Researcher: The target is membrane-bound hydrogenase subunit beta from Methanocorpusculum.

Target sequence: MDEIYTPAEVVEILKAALGDSMLDSSIRVRAEGVKKRENSNIWITIHKEAIHQAVEELMKIRYPHLSCISGYDKGAKDPNLRVQYIFSLYGGIENTECMVIISTDIPKADPHIPTITDLMEGAAFTEQEKREYLGIIIDGLPPAKHRFFLPQDFPKDVYPLRKDEKRIPDSMIKNLWACGRPENRPPAPLEDE

Starting binder sequence: GDHDDDDERLFKFLHRLRKIIRAYRILRGSGDDELIRNLRNEFRVRLFFLFNFIAEIKRRKSS

Backbone model:
């Protein structure tokens, strides 16, 4: 018997399980068009040490689809990175899908988070990306044989999504752009976009 | 083999890119403009290095 919880019930289940590790939660409702269905999405913020537990508890409700782990540097002078795990809950059930966004701040001074690949093998690619593009240390994720779409000679302490001193230098961007790359490649990333 | 790993990872990445775009469409207008801006920037960075990776694969296999 498949039980479908409302977004409010999902939040209460996660709150009960995570306790003080859940720093914040909200449900955001959208209505689209004249006769639109309401779409409710769950946003929670947790301590980074609770990531594995949060995903476990979500899976007990229903095995979700992980769309991606989004990650960014909160600012050149900000002490934190942020990651957001973007899940789709009930995605195969018509008019029931609920996105669940699990957010956490990661201090640049201690950039460790646990892997969730023991729970969801499909997380490995997006975790490897965060490791290589932000300098996040994913505890329990094996070393990759190949870099995640970075050139083999790319410096190891340079991270494409950083805004601080570990960001891509302007000279490196110009060099990569000038080399014989495909003509239809997108432009180099710009900070002001 | 190891040669096929690049193609398989590329295929998986492109397949998952569709899922990211779908998530973006569902979440835009949800009141978190910073998330949306950063997903867009993250997407541009991903594409930049993806095209460089594809060019590297083609160069290795053409020799």
């Amino acid at each position: 018997m498949d039980e479908i919880y409302t977004p409010a019930e999902v939040v209460e289940i996660l709150k009960a399980a995570l306790g003080d590790s859940m720093l914040d939660s909200s449900i955001r409702v959208r209505a689209e068009g004249v006769k639109k269905r309401e779409n409710s999405n769950i946003w929670i913020t947790i301590h980074k040490e609770a990531i594995h537990q949060a995903v476990e508890e979500l899976m007990k409700i229903r095995y979700p689809h992980l769309s991606c782990i989004s990650g960014y540097d909160k600012g050149a002078k900000d002490p934190n990175l942020r990651v957001q795990y973007i899940f789709s809950l009930y995605g195969g059930i018509e008019n029931t899908e609920c996105m669940v966004i699990i957010s956490t701040d990661i201090p640049k001074a201690d950039p460790h988070i646990p892997t969730i690949t023991d729970l969801m093998e499909g997380a490995a690619f997006t975790e490897q990306e965060k490791r290589e593009y932000l300098g996040i240390i994913i505890d329990g994720l094996p070393p990759a044989k190949h870099r995640f779409f970075l050139p083999q000679d790319f410096p190891k302490d340079v991270y494409p999504l950083r805004k601080d001193e570990k960001r891509i230098p302007d000279s490196m961007i110009k060099n990569l752009w000038a080399c014989g790359r495909p003509e239809n490649r997108p432009p180099a990333p710009l900070e002001d976009e | 083999g190891d040669h096929d790993d690049d193609d398989e990872r590329l295929f998986k990445f492109l397949h998952r890119l569709r899922k990211i775009i779908r998530a973006y469409r569902i979440l835009r207008g949800s009141g978190d403009d910073e998330l949306i801006r950063n997903l867009r920037n993250e997407f541009r960075v991903r594409l930049f290095f993806l095209f460089n990776f594809i060019a590297e694969i083609k160069r290795r296999k053409s020799s």

Modeller: All structures and binding outcomes here are computed predictions, with no experimental confirmation.

Researcher: What happens with Ile20→Leu and Leu27→His together in the binder's first helix?

Modeller: Ile20 starts against target Cys68, and Leu27 against target Ile86, Met99 and Ile101. Predicted binding is reduced, so the starting design remains the baseline. Leu20 has no lasting contact, while His27 exchanges target Met99 for Trp43. A polar ring may suit this hydrophobic patch poorly, but either mutation could be responsible.

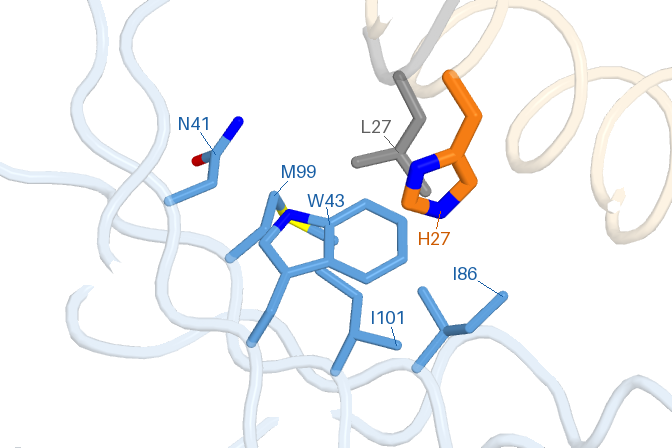
Leu27→His is shown near target Trp43, Ile86, Met99 and Ile101, with the old side chain gray, the new one orange and target residues blue. Here and below, any dashes link polar atoms that lie close in one sampled model; only those that persist from model to model count as bonds in the text.

Researcher: What about Phe49→Leu in the second helix?

Modeller: Phe49 sits among target Tyr133, Leu150, Pro151, Phe154 and Pro160. This design scores below the baseline. Its bound arrangement is uncertain, so leucine's contacts cannot be described. Leucine is still hydrophobic, but may fill the pocket less well than a broad aromatic ring.

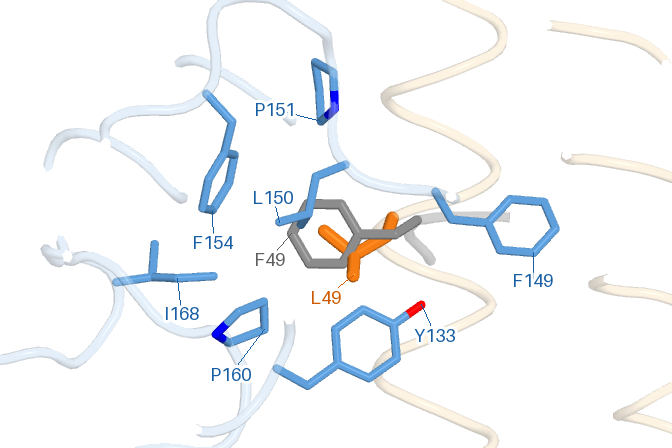
Phe49→Leu is shown with target Tyr133, Leu150, Pro151, Phe154 and Pro160.

Researcher: And Arg16→Gln in the first helix?

Modeller: Arg16 only grazes target Ser67. Predicted binding is essentially unchanged, and the mutation is not kept. Gln16 rests against target Phe125, and binder Asp32 gains a salt bridge to target Arg28, but these contacts bring no evident benefit.

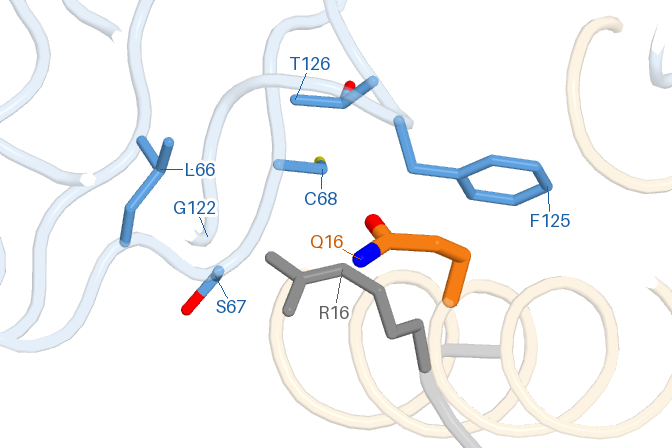
Arg16→Gln is shown near target Ser67, Phe125 and Thr126.

Researcher: How does Glu8→Phe with Arg16→Leu fare?

Modeller: Both lie in the first helix, where Glu8 has no stable target contact and Arg16 just brushes target Ser67. Predicted binding is improved, and this design becomes the baseline. Phe8 meets target Phe125 and Phe148, while Leu16 lies against target Phe125, Thr126 and Phe149. Covering this aromatic patch with nonpolar side chains probably helps by shielding it from water, though neither mutation can take the credit alone.

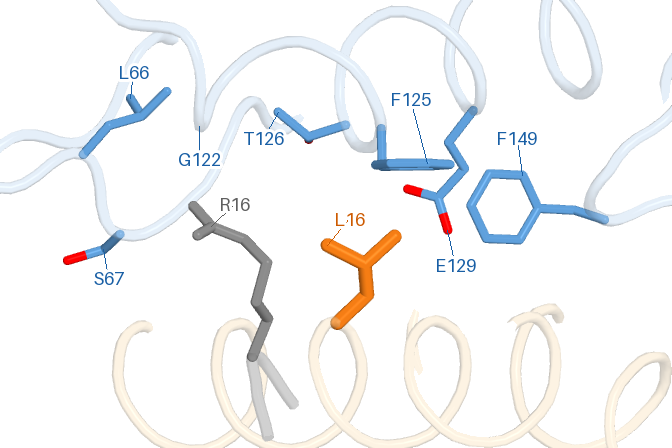
Arg16→Leu is shown with target Phe125, Thr126 and Phe149.

Researcher: What do Glu42→Phe and Phe51→Arg do in the second helix?

Modeller: Glu42 hydrogen-bonds to target Ser70 and the Gly71 backbone, and touches target Leu161. Phe51 rests on target Pro186. Predicted affinity decreases. Phe42 contacts target Ser70, Gly71, Lys130 and Leu161 without those hydrogen bonds, and Arg51 only skims target Pro182. The cost could come from lost polar bonding, lost proline packing or both.

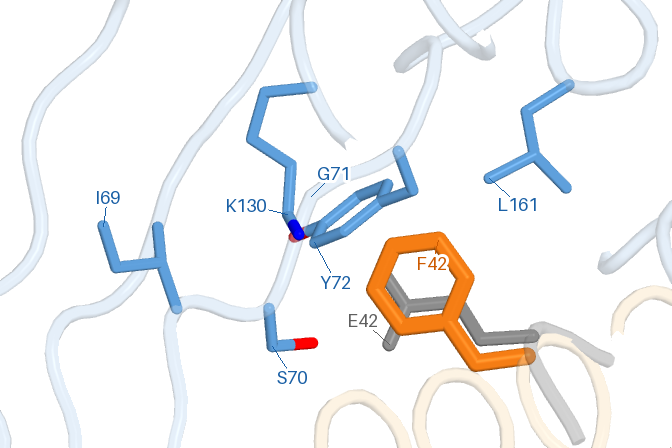
Glu42→Phe is shown with target Ser70, Gly71, Lys130 and Leu161.

Researcher: What about Ser63→Gln at the binder's C-terminus?

Modeller: Ser63 lies in the tail and has no regular contact with the target. Predicted binding is about the same, so serine stays. Glutamine finds no partner either, which probably explains the lack of effect.

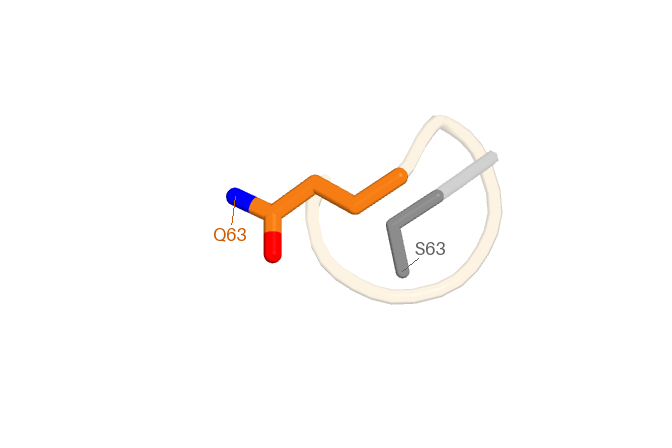
Ser63→Gln is shown with no target residue close enough to draw.

Researcher: How does Phe49→Lys compare?

Modeller: Phe49 occupies the target pocket that includes Tyr133, Leu150 and Phe154. The design scores far below the baseline, and no reliable bound arrangement emerges. Burying a charge among hydrophobic groups is generally costly, which may explain why lysine fares so poorly.

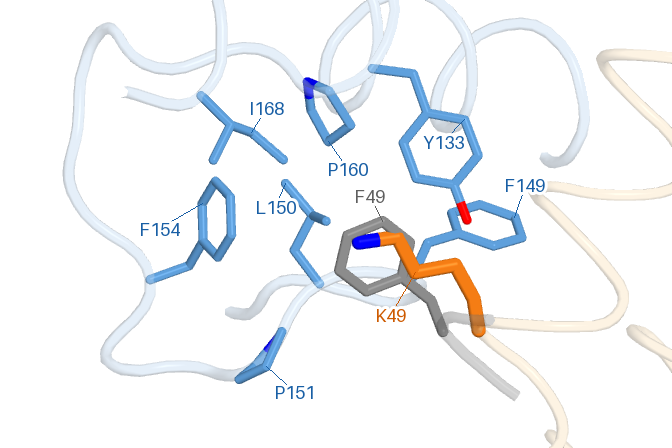
Phe49→Lys is shown with target Tyr133, Leo150, Pro151 and Phe154.

Researcher: And Arg22→Gln in the first helix?

Modeller: Arg22 forms a hydrogen bond with target Ser67 and a salt bridge with target Glu97. Predicted binding is effectively unchanged, and the baseline stands. Gln22 loses both interactions, while binder Phe11 and His15 gain contact with target Phe125, and binder Lys12 with target Phe149. That packing may compensate, or the polar pairs may offer little over their interactions with water.

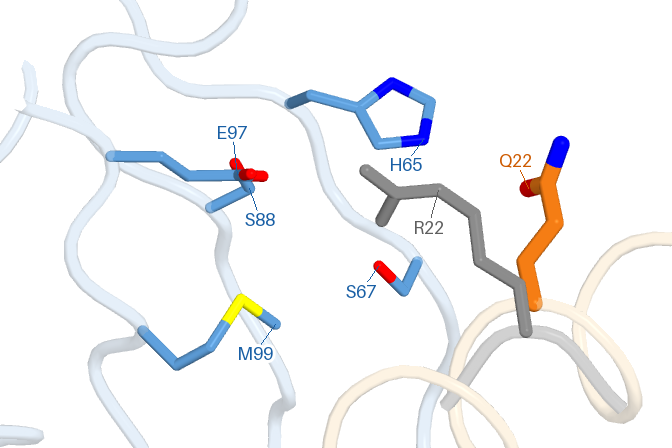
Arg22→Gln is shown near target His65, Ser67 and Glu97.

Researcher: What does Glu42→Lys do?

Modeller: Glu42 accepts hydrogen bonds from target Ser70 and the Gly71 backbone. Predicted affinity decreases sharply. Lys42 still touches target Leu161, but loses those bonds and brings its positive charge near target Lys163. Lost bonding and repulsion probably both contribute. The phenylalanine design also lacks these bonds, suggesting that the site favors an acceptor.

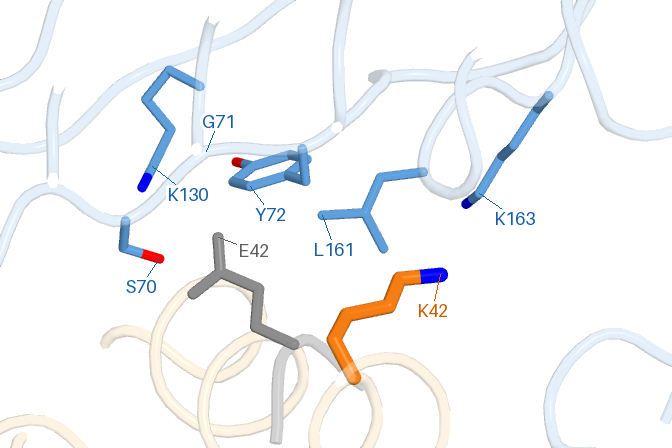
Glu42→Lys is shown with target Ser70, Gly71, Leu161 and Lys163.

Researcher: What about Ile26→Phe, near the end of the first helix?

Modeller: Ile26 leans on target Met99. With phenylalanine, predicted binding is reduced. Phe26 keeps that contact and adds a backbone hydrogen bond to target Arg30, so the contacts do not explain the loss.

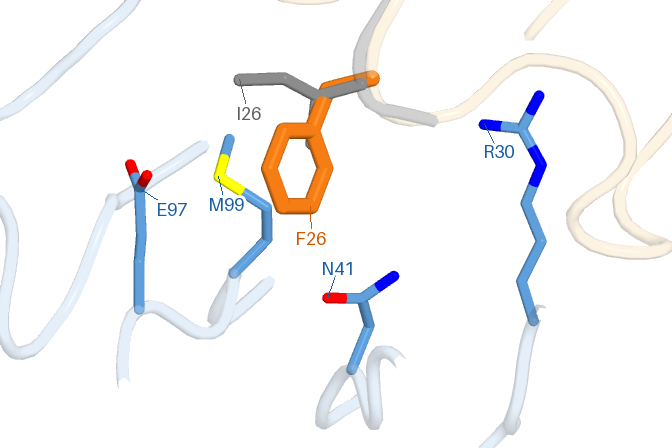
Ile26→Phe is shown near target Arg30, Glu97 and Met99.

Researcher: How does Phe49→His fare?

Modeller: Phe49 touches target Tyr133, Leu150, Pro151, Phe154 and Pro160. Predicted binding is greatly reduced. His49 retains only Leu150, although elsewhere binder Asp32 and Asn38 gain hydrogen bonds. Taken with leucine and lysine, this suggests that the pocket needs both size and hydrophobicity, which a smaller, polar ring does not supply.

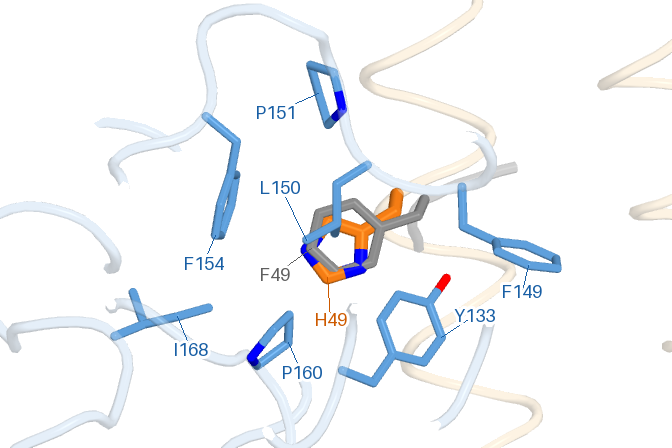
Phe49→His is shown with target Tyr133, Leo150, Phe154 and Pro160.

Researcher: What happens with Phe13→Tyr and Leu16→His in the first helix?

Modeller: Both original residues touch target Phe149, and Leu16 also meets target Phe125 and Thr126. The design scores about level with the baseline and is not adopted. Tyr13 keeps its contact and hydrogen-bonds to target Tyr133. His16 gives up Phe149 but hydrogen-bonds to target Glu129, while binder Phe8 loses target Phe125. The new bonds may merely offset lost packing and the cost of removing water from polar groups.

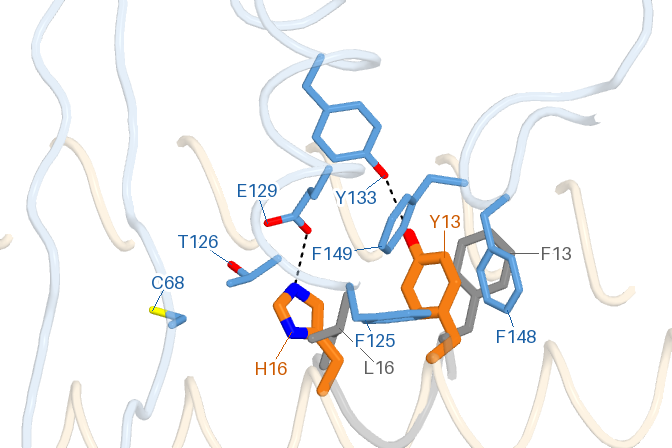
Phe13→Tyr and Leu16→His are shown with target Phe125, Glu129, Tyr133 and Phe149.

Researcher: And Asn52→Arg in the second helix?

Modeller: Asn52 makes only glancing contact with target Leu176. Predicted affinity stays about the same, so asparagine remains. Arg52 lies against target Pro151 and Leu176, but the added contact gives no apparent advantage.

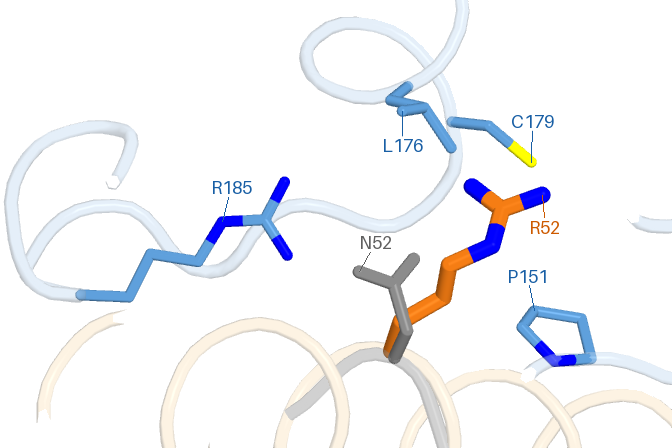
Asn52→Arg is shown near target Pro151 and Leu176.

Researcher: What about Arg46→Leu in the same helix?

Modeller: Arg46 forms a salt bridge with target Glu129, and also sits near the like charge of target Lys130. Predicted affinity increases greatly, and Leu46 joins Phe8 and Leu16 in the baseline. Leucine settles against target Tyr133. Binder Arg9 gains a hydrogen bond to the backbone of target Leu150, and binder Lys12 gains one to target Gln128. Binder Phe11 now reaches target Phe125, though Phe8 loses target Phe148. Nonpolar packing and relief of repulsion, perhaps helped by these shifts, probably outweigh the lost salt bridge.

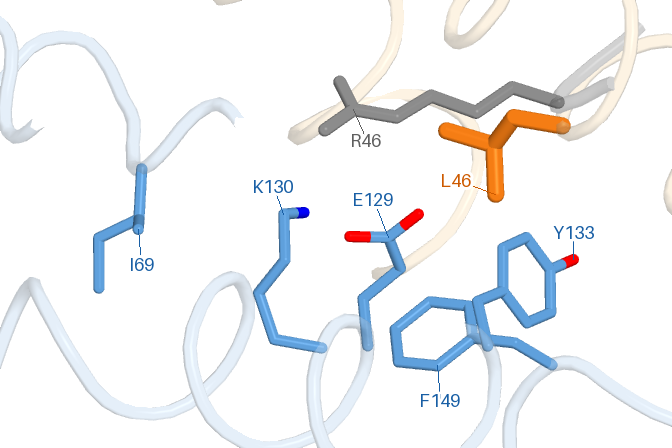
Arg46→Leu is shown with target Glu129, Lys130 and Tyr133.

Researcher: How does Phe13→Val compare with that baseline?

Modeller: Phe13 rests against target Phe149. The valine design scores below the baseline. Val13 touches the same residue, so no lost partner accounts for the result. Its short side chain may cover less surface than a ring, which would fit the tolerance of tyrosine in the earlier pair.

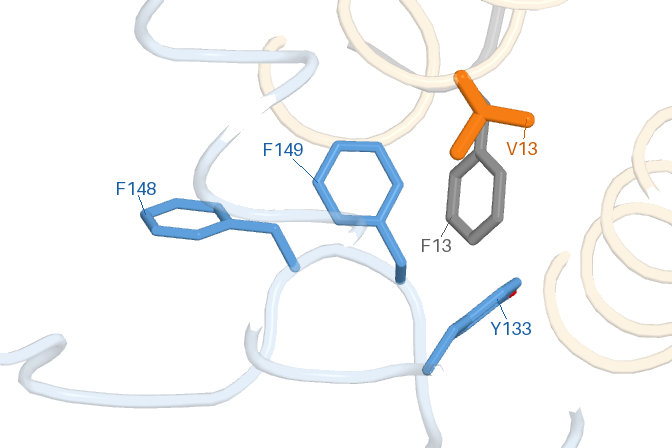
Phe13→Val is shown near target Tyr133, Phe148 and Phe149.

Researcher: What does Ile26→Ala do?

Modeller: Ile26 contacts target Met99. Predicted binding is essentially unchanged, and isoleucine stays. Ala26 still reaches Met99 and makes a backbone hydrogen bond to target Arg30. A small side chain appears sufficient here, whereas phenylalanine may be too bulky.

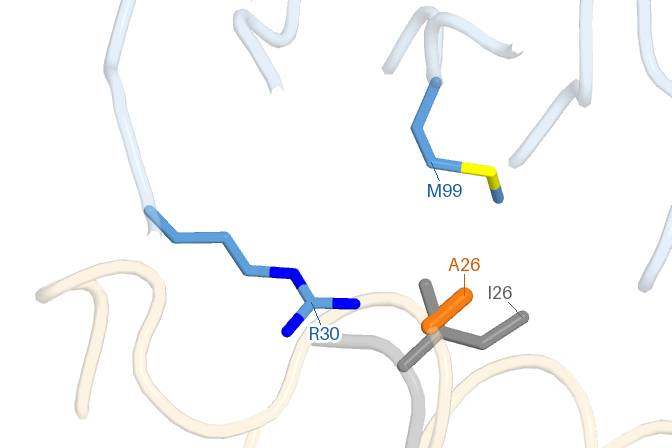
Ile26→Ala is shown with target Arg30 and Met99.

Researcher: And Ile26→Phe combined with Val45→Phe?

Modeller: Ile26 sits on target Met99, while Val45, in the second helix, touches target Tyr133 and Leu161. This design scores far below the baseline. Phe26 adds target Glu97, Phe45 trades Tyr133 for target Pro160, and binder Phe49 loses target Leu176. Extra bulk at position 45 may disturb the neighboring pocket. However, Ile26→Phe alone reduces predicted binding on an earlier baseline, so the loss cannot be assigned to Phe45 alone.

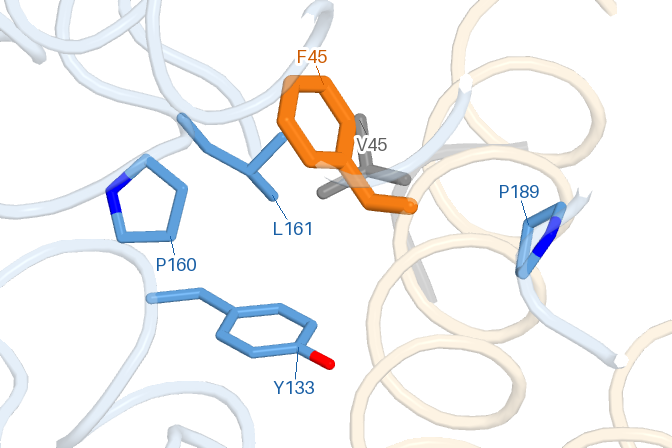
Val45→Phe is shown with target Tyr133, Pro160 and Leu161.

Researcher: What about Ile26→Ala with Arg28→Leu?

Modeller: Ile26 touches target Met99, and binder Arg28, in the loop between the helices, scarcely reaches target Arg30. Predicted binding is about the same, and neither mutation is kept. Ala26 holds on to Met99, while Leu28 only brushes target Glu32. With so little contact, the loop side chain probably has little influence.

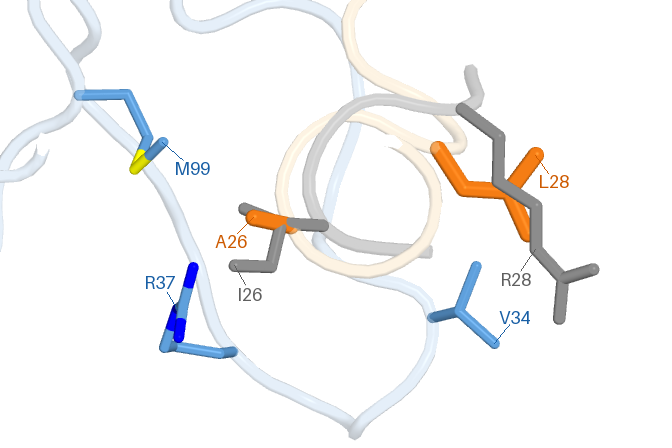
Ile26→Ala and Arg28→Leu are shown near target Val34, Arg37 and Met99.

Researcher: Which design is best overall?

Modeller: The one carrying Glu8→Phe, Arg16→Leu and Arg46→Leu, whose predicted binding is greatly improved over the start.

Final binder sequence: GDHDDDDFRLFKFLHLLRKIIRAYRILRGSGDDELIRNLRNEFRVLLFFLFNFIAEIKRRKSS

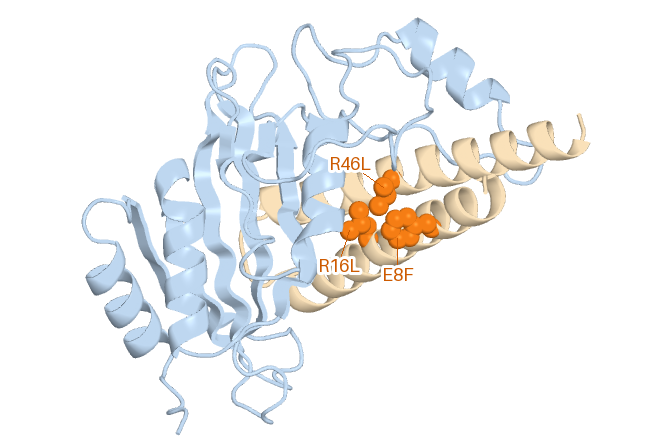
The whole final complex is shown with the target pale blue, the binder pale orange and the side chains that differ from the start as orange spheres.

Researcher: What does this target want from a binder?

Modeller: The predictions favor well-fitted hydrophobic side chains around a polar anchor. On the binder's second helix, that means Phe49 in the pocket lined by target Tyr133, Leu150, Pro151, Phe154 and Pro160, with Leu46 and probably a compact residue such as Val45 against Tyr133. Binder Glu42 supplies the anchor, bonding to target Ser70 and the Gly71 backbone and, in the final design, pairing with target Lys130.

On the first helix, they favor covering the target's aromatic patch around Phe125 and Phe149, using a ring at position 13 and Phe8 and Leu16 as a pair. Binder Leu27 seems suited to target Ile86 and Met99, although that evidence also comes from a double mutation. The substitutions tried at binder positions 22, 28, 52 and 63 appear to matter little.

The predictions argue against smaller or polar residues at binder position 49, positive charge at 42 or 46, valine at 13, and a bulky ring at 26 and possibly 45. An extra hydrogen bond or salt bridge does not by itself raise predicted affinity, so each is best judged alongside the packing and charges around it.